# Mutating a helical minibinder against a DUF2283 protein

The target was a DUF2283 domain-containing protein from Methanohalophilus.

Target sequence: MPQKVININSKSDYWDYDSLNDSFFVFSKGVQYKSSIEIDGVLLDVGMDNSIVGIEILDAAKRFGISKYDMKNLKQIKADIKVSEESINIKLLLEVSKRNHELPLKLSITGANEMKLPSTSSGTMAVAA

Starting binder: QTLLEKFLSFVARALRIFLQVVKDSEDDGGSEEEFNQIRDYFAARIERAYPRYLAKVAAAARQ

Predicted complex (target, then binder):
């Protein structure tokens, strides 16, 4: 099965960083929402077709080890979600602008596939500012 | 307390994005069914956030 790749554009994909709550949010419309799962402070929003329709990263700046100011200078965030029979792996790549340079930051989190999502739930979400 | 402000900020930001998504949908000729999908998602997002703030209020009150 080919992986579903979602590329961000301004009319069909949405994002927000709430500096008061330090939470980061990505959403794509077009699929009926079914349910959410949380893995280590990252919420995956699952659609009725088992695709990932949204992501919420709690304590985002804290998790990446950067200031909220740096988080507001976001240039790109990418989430690569891999679903296997027993586990779900989420790889986050964040690029922020600092002193005229792009600073890449990476995190990987893994949790149990308790919902028994199929491997076709794997996908990529990306935001560019 | 700052917990109430944090929750109200979350709701306000969620509603702002919701309205933006609805406007884009209407501009593209979206159906009532698409509006219902968008409404359901943002309602669920707000509802699942509330317990996070409720739990923090309860913990603080026990101090």
């Amino acid at each position: 099965m080919p992986q579903k790749v979602i590329n961000i554009n301004s009319k069909s994909d949405y994002w927000d960083y709430d500096s008061l709550n330090d939470s980061f949010f990505v959403f794509s419309k077009g699929v009926q929402y079914k349910s959410s799962i949380e893995i280590d402070g990252v919420l995956l929003d699952v659609g009725m077709d088992n695709s990932i329709v949204g992501i919420e990263i709690l304590d985002a700046a804290k998790r990446f080890g950067i200031s909220k100011y740096d988080m507001k200078n976001l240039k790109q965030i990418k989430a690569d979600i891999k679903v296997s029979e027993e586990s779900i792996n989420i790889k986050l790549l964040l690029e922020v602008s600092k002193r005229n340079h792009e600073l890449p930051l990476k995190l990987s989190i893994t949790g149990a596939n308790e919902m028994k999502l199929p491997s076709t739930s794997s996908g990529t979400m990306a935001v560019a500012a | 307390q700052t917990l109430l402000e944090k929750f109200l900020s979350f709701v306000a930001r969620a509603l702002r994005i919701f309205l933006q998504v609805v406007k884009d949908s209407e501009d593209d000729g979206g159906s009532e069914e698409e509006f219902n999908q968008i409404r359901d998602y943002f309602a669920a997002r707000i509802e699942r956030a509330y317990p996070r703030y409720l739990a923090k209020v309860a913990a603080a009150a026990r101090q």

All structures and binding outcomes here were computed predictions, not experimental measurements.

## D40E and Y53F

On the binder's second helix, D40 hydrogen-bonded to target Q32, and Y53 to target N21. The predicted effect of D40E and Y53F on binding was essentially null, so the starting design remained the current lead. E40 kept the bond to Q32, while F53 still lay against N21, suggesting that the tyrosine hydroxyl was dispensable.

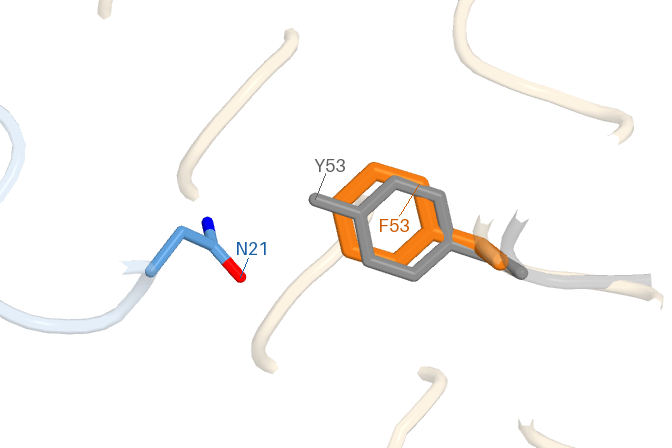
Y53F beside target N21, with the old side chain gray, the new one orange and the target residue blue. In every panel, a dashed line is a polar contact in that particular model; the text goes by what most predictions agree on, which may be fewer bonds.

## R45N and R52L

Both of these helix 2 arginines formed salt bridges with target E56, with R45 also resting on target F25 and R52 on target L58. With R45N and R52L, predicted affinity decreased. N45 only grazed F25, and L52 only grazed target E38 and L43. Binder R13 picked up E56, but apparently could not compensate for two long, charged side chains lost from the sheet.

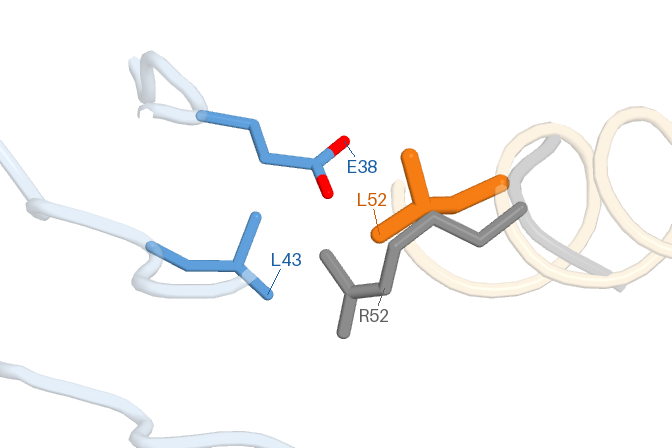
R52L near target E38 and L43, with the old binder superposed on the new pose.

## E33D, D40E and R48Q

In helix 2, E33 had no lasting partner, D40 bonded to target Q32, and R48 reached target S36, L43, D45 and E56. The mutant was modelled to bind about as well as the current lead and was not kept. E40 retained Q32, and Q48 hydrogen-bonded to target Y33 and S36. These neutral bonds may have offset the loss of the arginine's salt bridges.

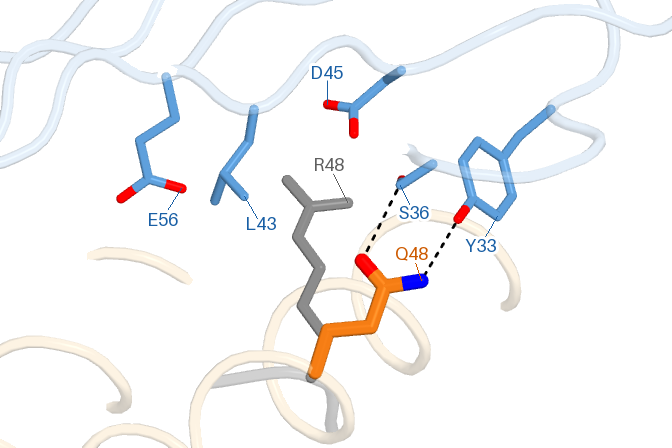
R48Q among target Y33, S36, L43, D45 and E56.

## K6G and R48K

K6, in helix 1, lay against target L20 and N21, while R48 bridged target D45 and E56. With K6G and R48K applied, predicted binding was roughly maintained, and the current lead stood. G6 preserved a backbone hydrogen bond to N21, and K48 still engaged target S36 and D45, which was probably enough.

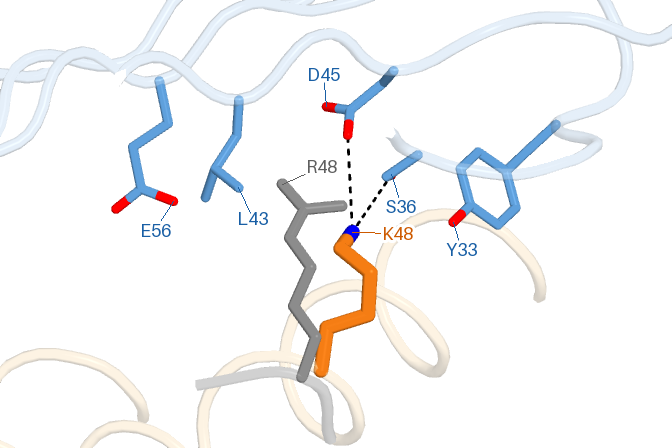
R48K with target Y33, S36, L43, D45 and E56.

## V21P, S25T and D28E

Toward the end of helix 1, V21 nestled against target Y14, F27 and K29, while S25 and D28 made no persistent contact. The three mutations were expected to strengthen the complex, and this mutant became the current lead.

P21 kept the valine's neighbors, T25 brushed K29, and E28 formed a salt bridge with K29 in place of binder E34. Binder I17 gained contact with target F27, and binder F18 with target F25 and F27. The longer acid and closer seating on the aromatic rings could both have helped, though the mutations were not separated.

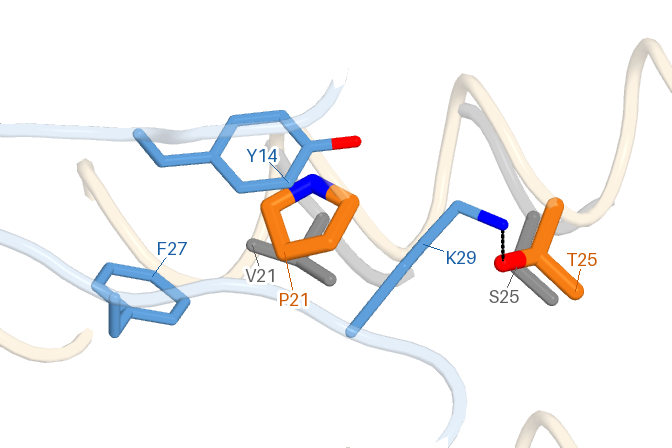
V21P and S25T beside target Y14, F27 and K29.

## K6Y, S9Y and F10N

Early in helix 1, K6 contacted target L20 and N21, S9 skimmed L20, and F10 lightly touched target D18, N21 and E56. The computed effect of mutating all three was unfavorable. Y9 gained a hydrogen bond to D18 and leaned on L20, but Y6 and N10 scarcely reached N21, and binder Y53 lost its bond there. Replacing the phenylalanine may also have loosened the binder's own packing.

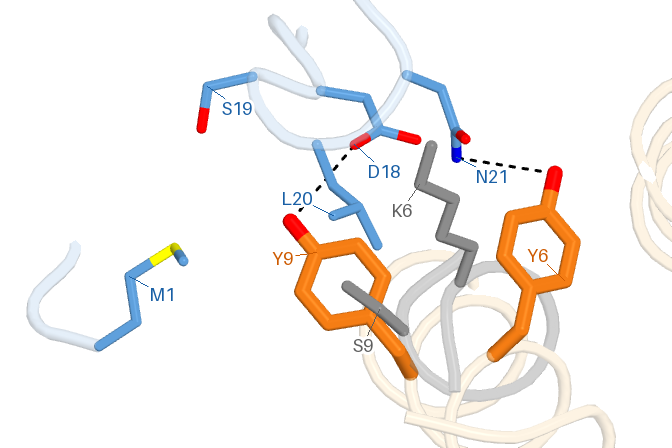
S9Y and K6Y near target D18, S19, L20 and N21.

## S9K and P21K

Binder S9 sat at the edge of target L20, and P21 against target Y14, F27 and K29. With lysine at both positions, predicted affinity fell sharply. K9 lay along L20, while K21 kept Y14 and bonded to the backbone of target D13, leaving F27 and K29. Binder I17 and F18 also came off F27. A long cation probably fitted poorly in this snug site beside a target lysine.

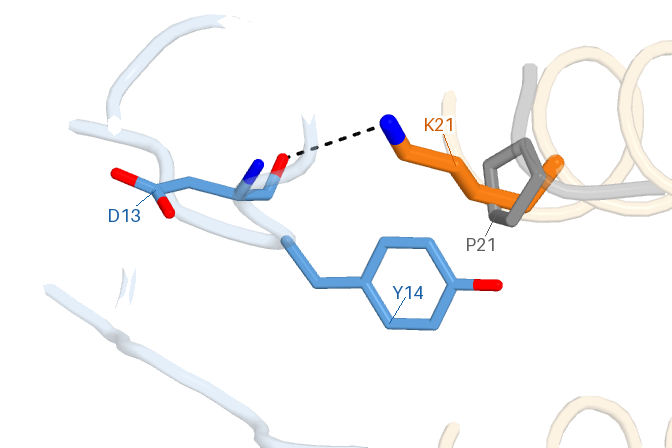
P21K with target D13 and Y14, the old binder superposed on the new pose.

## Q20L, Q37S and Y53S

Q20 in helix 1 rested on target Y14, while Q37 and Y53 in helix 2 met target Q32 and N21, respectively. This mutant was predicted to be a far worse binder than the current lead. It adopted a different pose, with L20 and S53 disengaged and S37 just reaching target K29. Altering three widely spaced supports together may have left too little to fix the orientation.

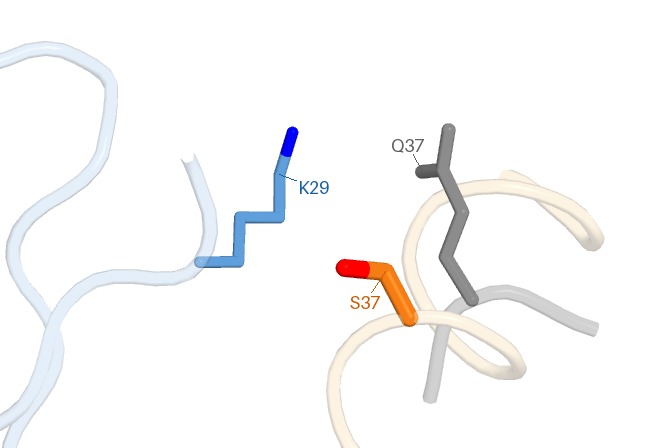
Q37S near target K29, with the old binder overlaid on the new pose.

## Q37E and A49G

In helix 2, Q37 lay against target Q32, and A49 had no regular target contact. With Q37E and A49G applied, modelled binding was greatly reduced. E37 still met Q32, but the pose shifted, separating binder K6 from target L20 and breaking the bond from binder Y53 to target N21. The contacts hardly explained so large a drop; glycine may have destabilized the helix.

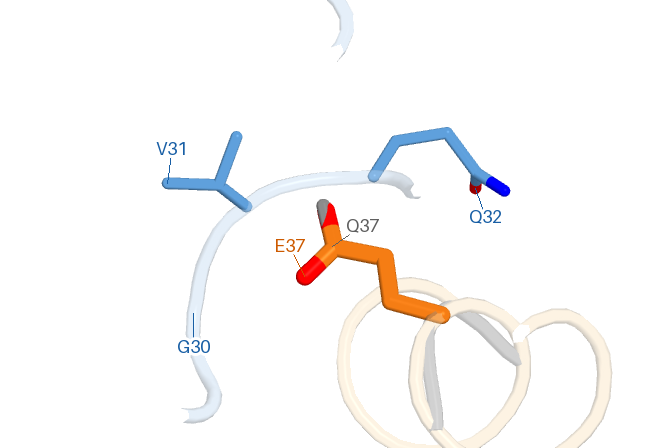
Q37E beside target G30, V31 and Q32.

## Q1H, A14S and Y41H

Neither the binder's N-terminal Q1 nor A14 in helix 1 consistently touched the target. Y41, in helix 2, sat among target F25, F27, Y33 and V53 and hydrogen-bonded to target D45. These mutations were expected to strengthen the complex, and all three were carried forward.

H41 kept the D45 bond and the same neighbors except F25. H1 reached target L20, while S14 stayed out of contact. The smaller polar ring plausibly suited a hydrophobic site containing an acid, although the new terminal contact could also have contributed.

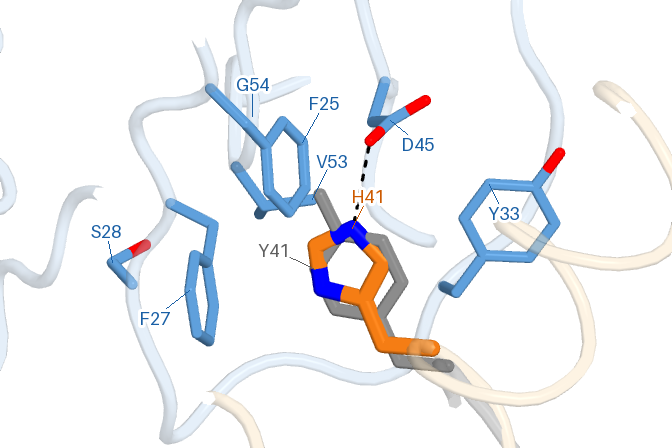
Y41H among target F25, F27, Y33, D45 and V53.

## R45Y and P51E

Binder R45 lay over target F25 and paired with target E56, whereas P51, further along helix 2, had no target partner. The predicted effect of R45Y and P51E was favorable, making this the current lead.

Y45 rested against both F25 and E56, and binder R52 regained a salt bridge to E56. E51 remained off the interface. An aromatic ring may have covered F25 better while another arginine satisfied the acid, but removing a proline from the helix could equally have helped.

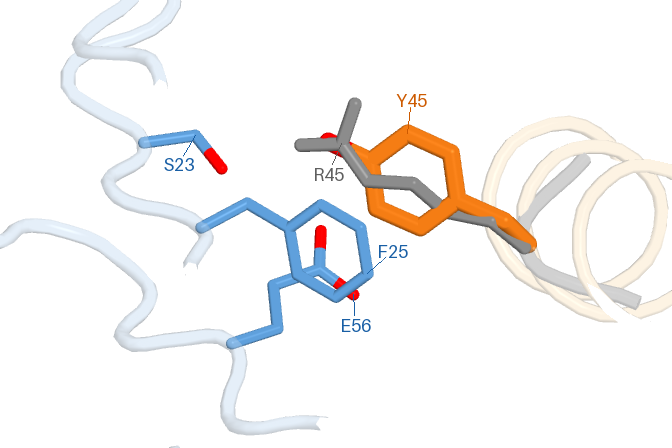
R45Y with target S23, F25 and E56.

## H1I, F18S and D40V

Binder H1 touched target L20, F18 covered target F25 and F27, and D40 bonded to target Q32. With all three replaced, predicted affinity dropped steeply. The binder could not be placed reliably, so its new contacts were unknown. Losing a large hydrophobic ring was one plausible cause, and valine could not have kept the side-chain bond to Q32.

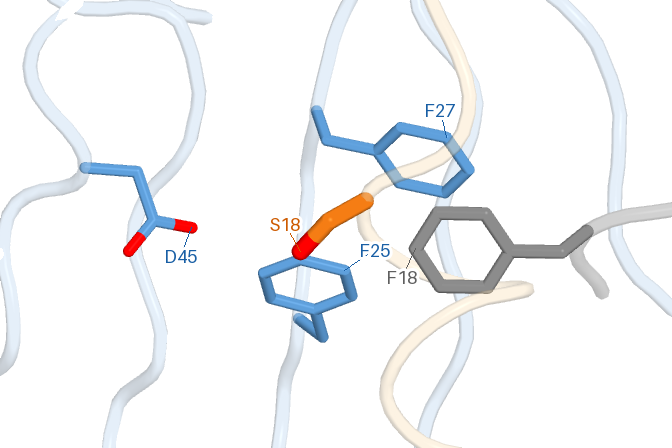
F18S near target F25, F27 and D45, with the mutant superposed on the earlier design's pose.

## I38T, Y45F and R52G

Along helix 2, I38 contacted target K29, Y45 target F25 and E56, and R52 target E56 and L58. The mutant was computed to bind far worse than the current lead, and its pose was uncertain. R52G was the most drastic change, removing a charge and adding flexibility, but the cost of the lost tyrosine hydroxyl or of I38T could not be separated from it.

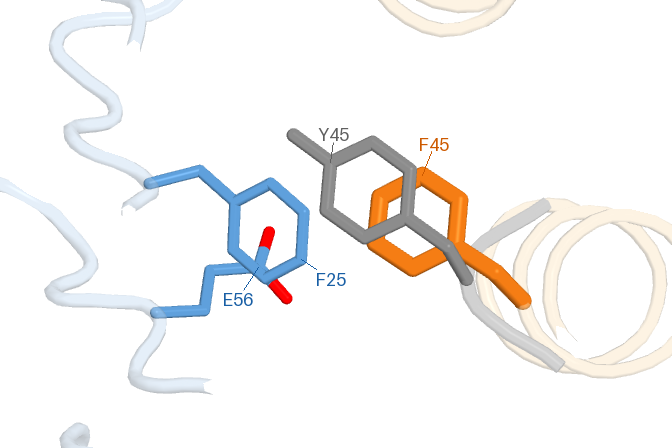
Y45F beside target F25 and E56, with the mutant overlaid on the earlier design's pose.

## F10Y, T25D and H41Y

Binder F10 skimmed target D18, N21, S23 and E56, T25 now hydrogen-bonded to target K29, and H41 bonded to target D45. With these mutations applied, predicted binding was severely reduced, and no dependable pose emerged. Earlier designs had accommodated Y41, so that reversion alone seemed an unlikely explanation. An extra hydroxyl at position 10 or a helix-weakening aspartate at 25 may have contributed.

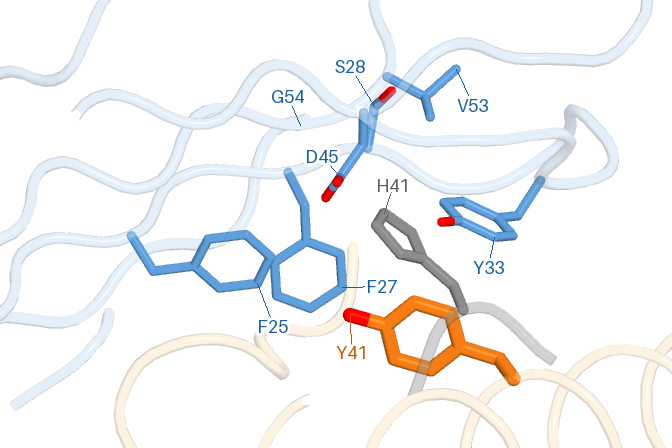
H41Y among target F25, F27, Y33, D45 and V53, with the mutant placed in the earlier design's pose.

## Q20F, D40T and Y45Q

Binder Q20 leaned on target Y14, D40 bonded to target Q32, and Y45 spanned target F25 and E56. The mutations were expected to weaken the complex substantially. F20 and T40 made only glancing contacts, and Q45 kept F25 but not E56. The salt bridge from binder E28 to target K29 also disappeared, so several losses probably added up.

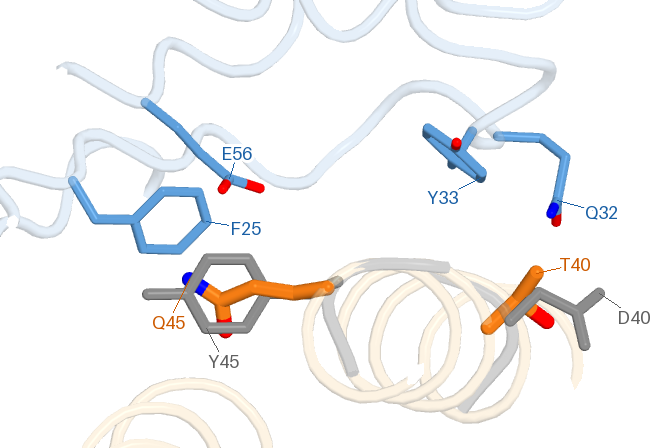
Y45Q and D40T with target F25, Q32, Y33 and E56.

## N36L, H41Y and Y45R

In helix 2, N36 was off the interface, H41 bonded to target D45, and Y45 covered target F25 and E56. The computed effect of N36L with the two reversions was unfavorable. L36 made no lasting contact, Y41 kept the histidine's partners, and R45 paired with E56 while binder R48 lost that bridge. This supported H41 and Y45 as the preferred pair without showing which mattered more.

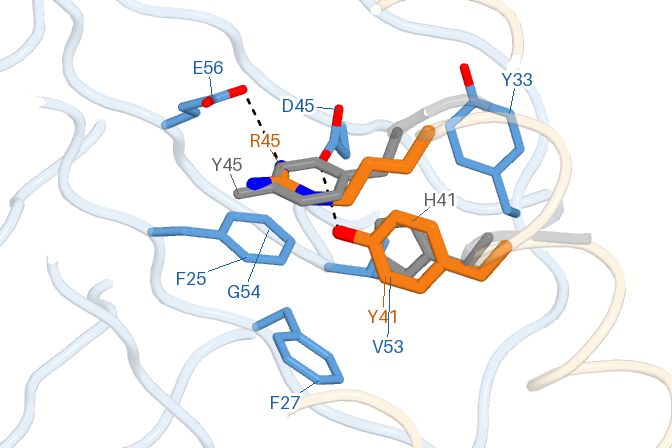
H41Y and Y45R among target F25, F27, Y33, D45 and E56.

## R13E, F18R and R52E

R13, in helix 1, paired with target D16, touched target D18 and bonded to the backbone of target Y17. Binder F18 lay on target F25 and F27, and R52 paired with target E56. With these mutations, predicted affinity plunged, leaving no trustworthy pose. The likely reason was that two charge reversals set acids against acids, while R18 brought a charge to an aromatic patch.

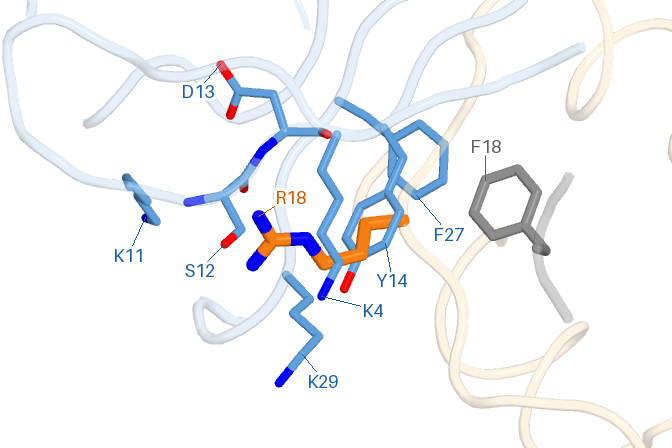
F18R near target D13, Y14, F27 and K29, with the mutant superposed on the earlier design's pose.

## L19D, P21V and T25S

In helix 1, L19 had no target partner, P21 sat against target Y14, F27 and K29, and T25 bonded to K29. The mutant was modelled as about as good a binder as the current lead, which was retained. V21 kept the proline's neighbors, and D19 and S25 were disengaged. Binder F18 left the aromatic patch while binder F42 reached F27. Proline and threonine thus appeared dispensable, hinting that E28 had mattered in the earlier gain.

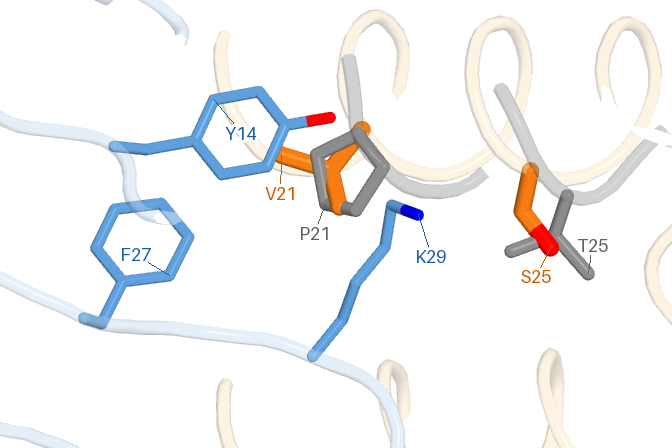
P21V and T25S beside target Y14, F27 and K29.

## F10L, D24G and R52K

Binder F10 lightly touched target D18, N21, S23 and E56, D24 in helix 1 hydrogen-bonded to target Y14, and R52 met target E56 and L58. With the three mutations applied, predicted binding was greatly reduced, and the pose was unresolved. Glycine could not have kept the side-chain bond to Y14, and lysine may have lacked arginine's reach, but no single cause could be assigned.

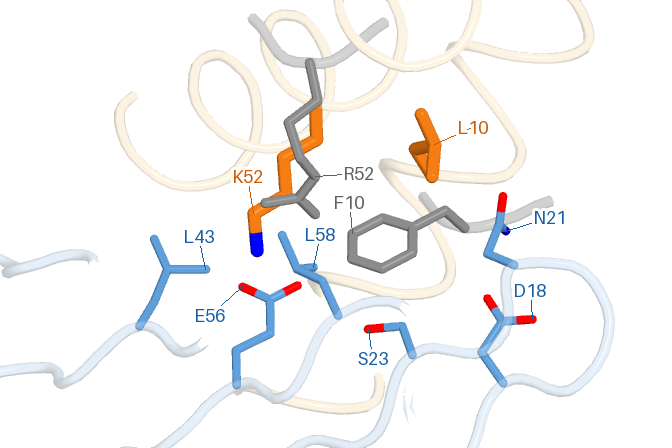
R52K and F10L near target D18, N21, E56 and L58, with the mutant overlaid on the earlier design's pose.

## The final design and what the target favors

The best design was the one completed by R45Y and P51E, which also carried Q1H, A14S, V21P, S25T, D28E and Y41H. It was predicted to bind far better than the start, with a confidently modelled interface.

Final binder: HTLLEKFLSFVARSLRIFLQPVKDTEDEGGSEEEFNQIRDHFAAYIERAYERYLAKVAAAARQ

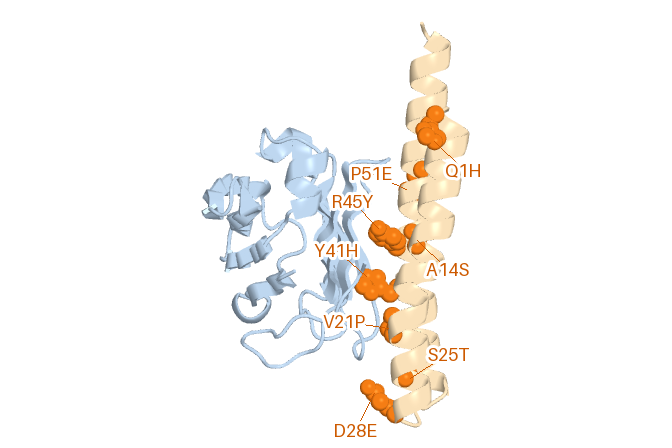
The final complex, with the target pale blue, the binder pale orange and side chains that differ from the start as orange spheres.

The predictions favored two helices covering the target's exposed aromatic residues. That meant hydrophobic I17 and F18 over the target's F25 and F27 patch, and a compact proline or valine at binder position 21. On helix 2, they preferred H41 bonded to target D45 together with Y45 over target F25 and E56.

Around this center they favored complementary charges: binder R13 against target D16, R52 against target E56, and E28 against target K29. Acids at binder positions 24 and 40 supplied hydrogen bonds to target Y14 and Q32. Binder position 48 was more forgiving, accepting arginine, lysine or glutamine.

Because mutations came in groups, individual penalties remained inferences. Still, every mutant that replaced binder R52 was predicted to bind worse. The predictions also argued against acids facing the target's acids, polar replacements for F18, lysine at 21, changes to F10, and glycine at helical positions 24 or 49.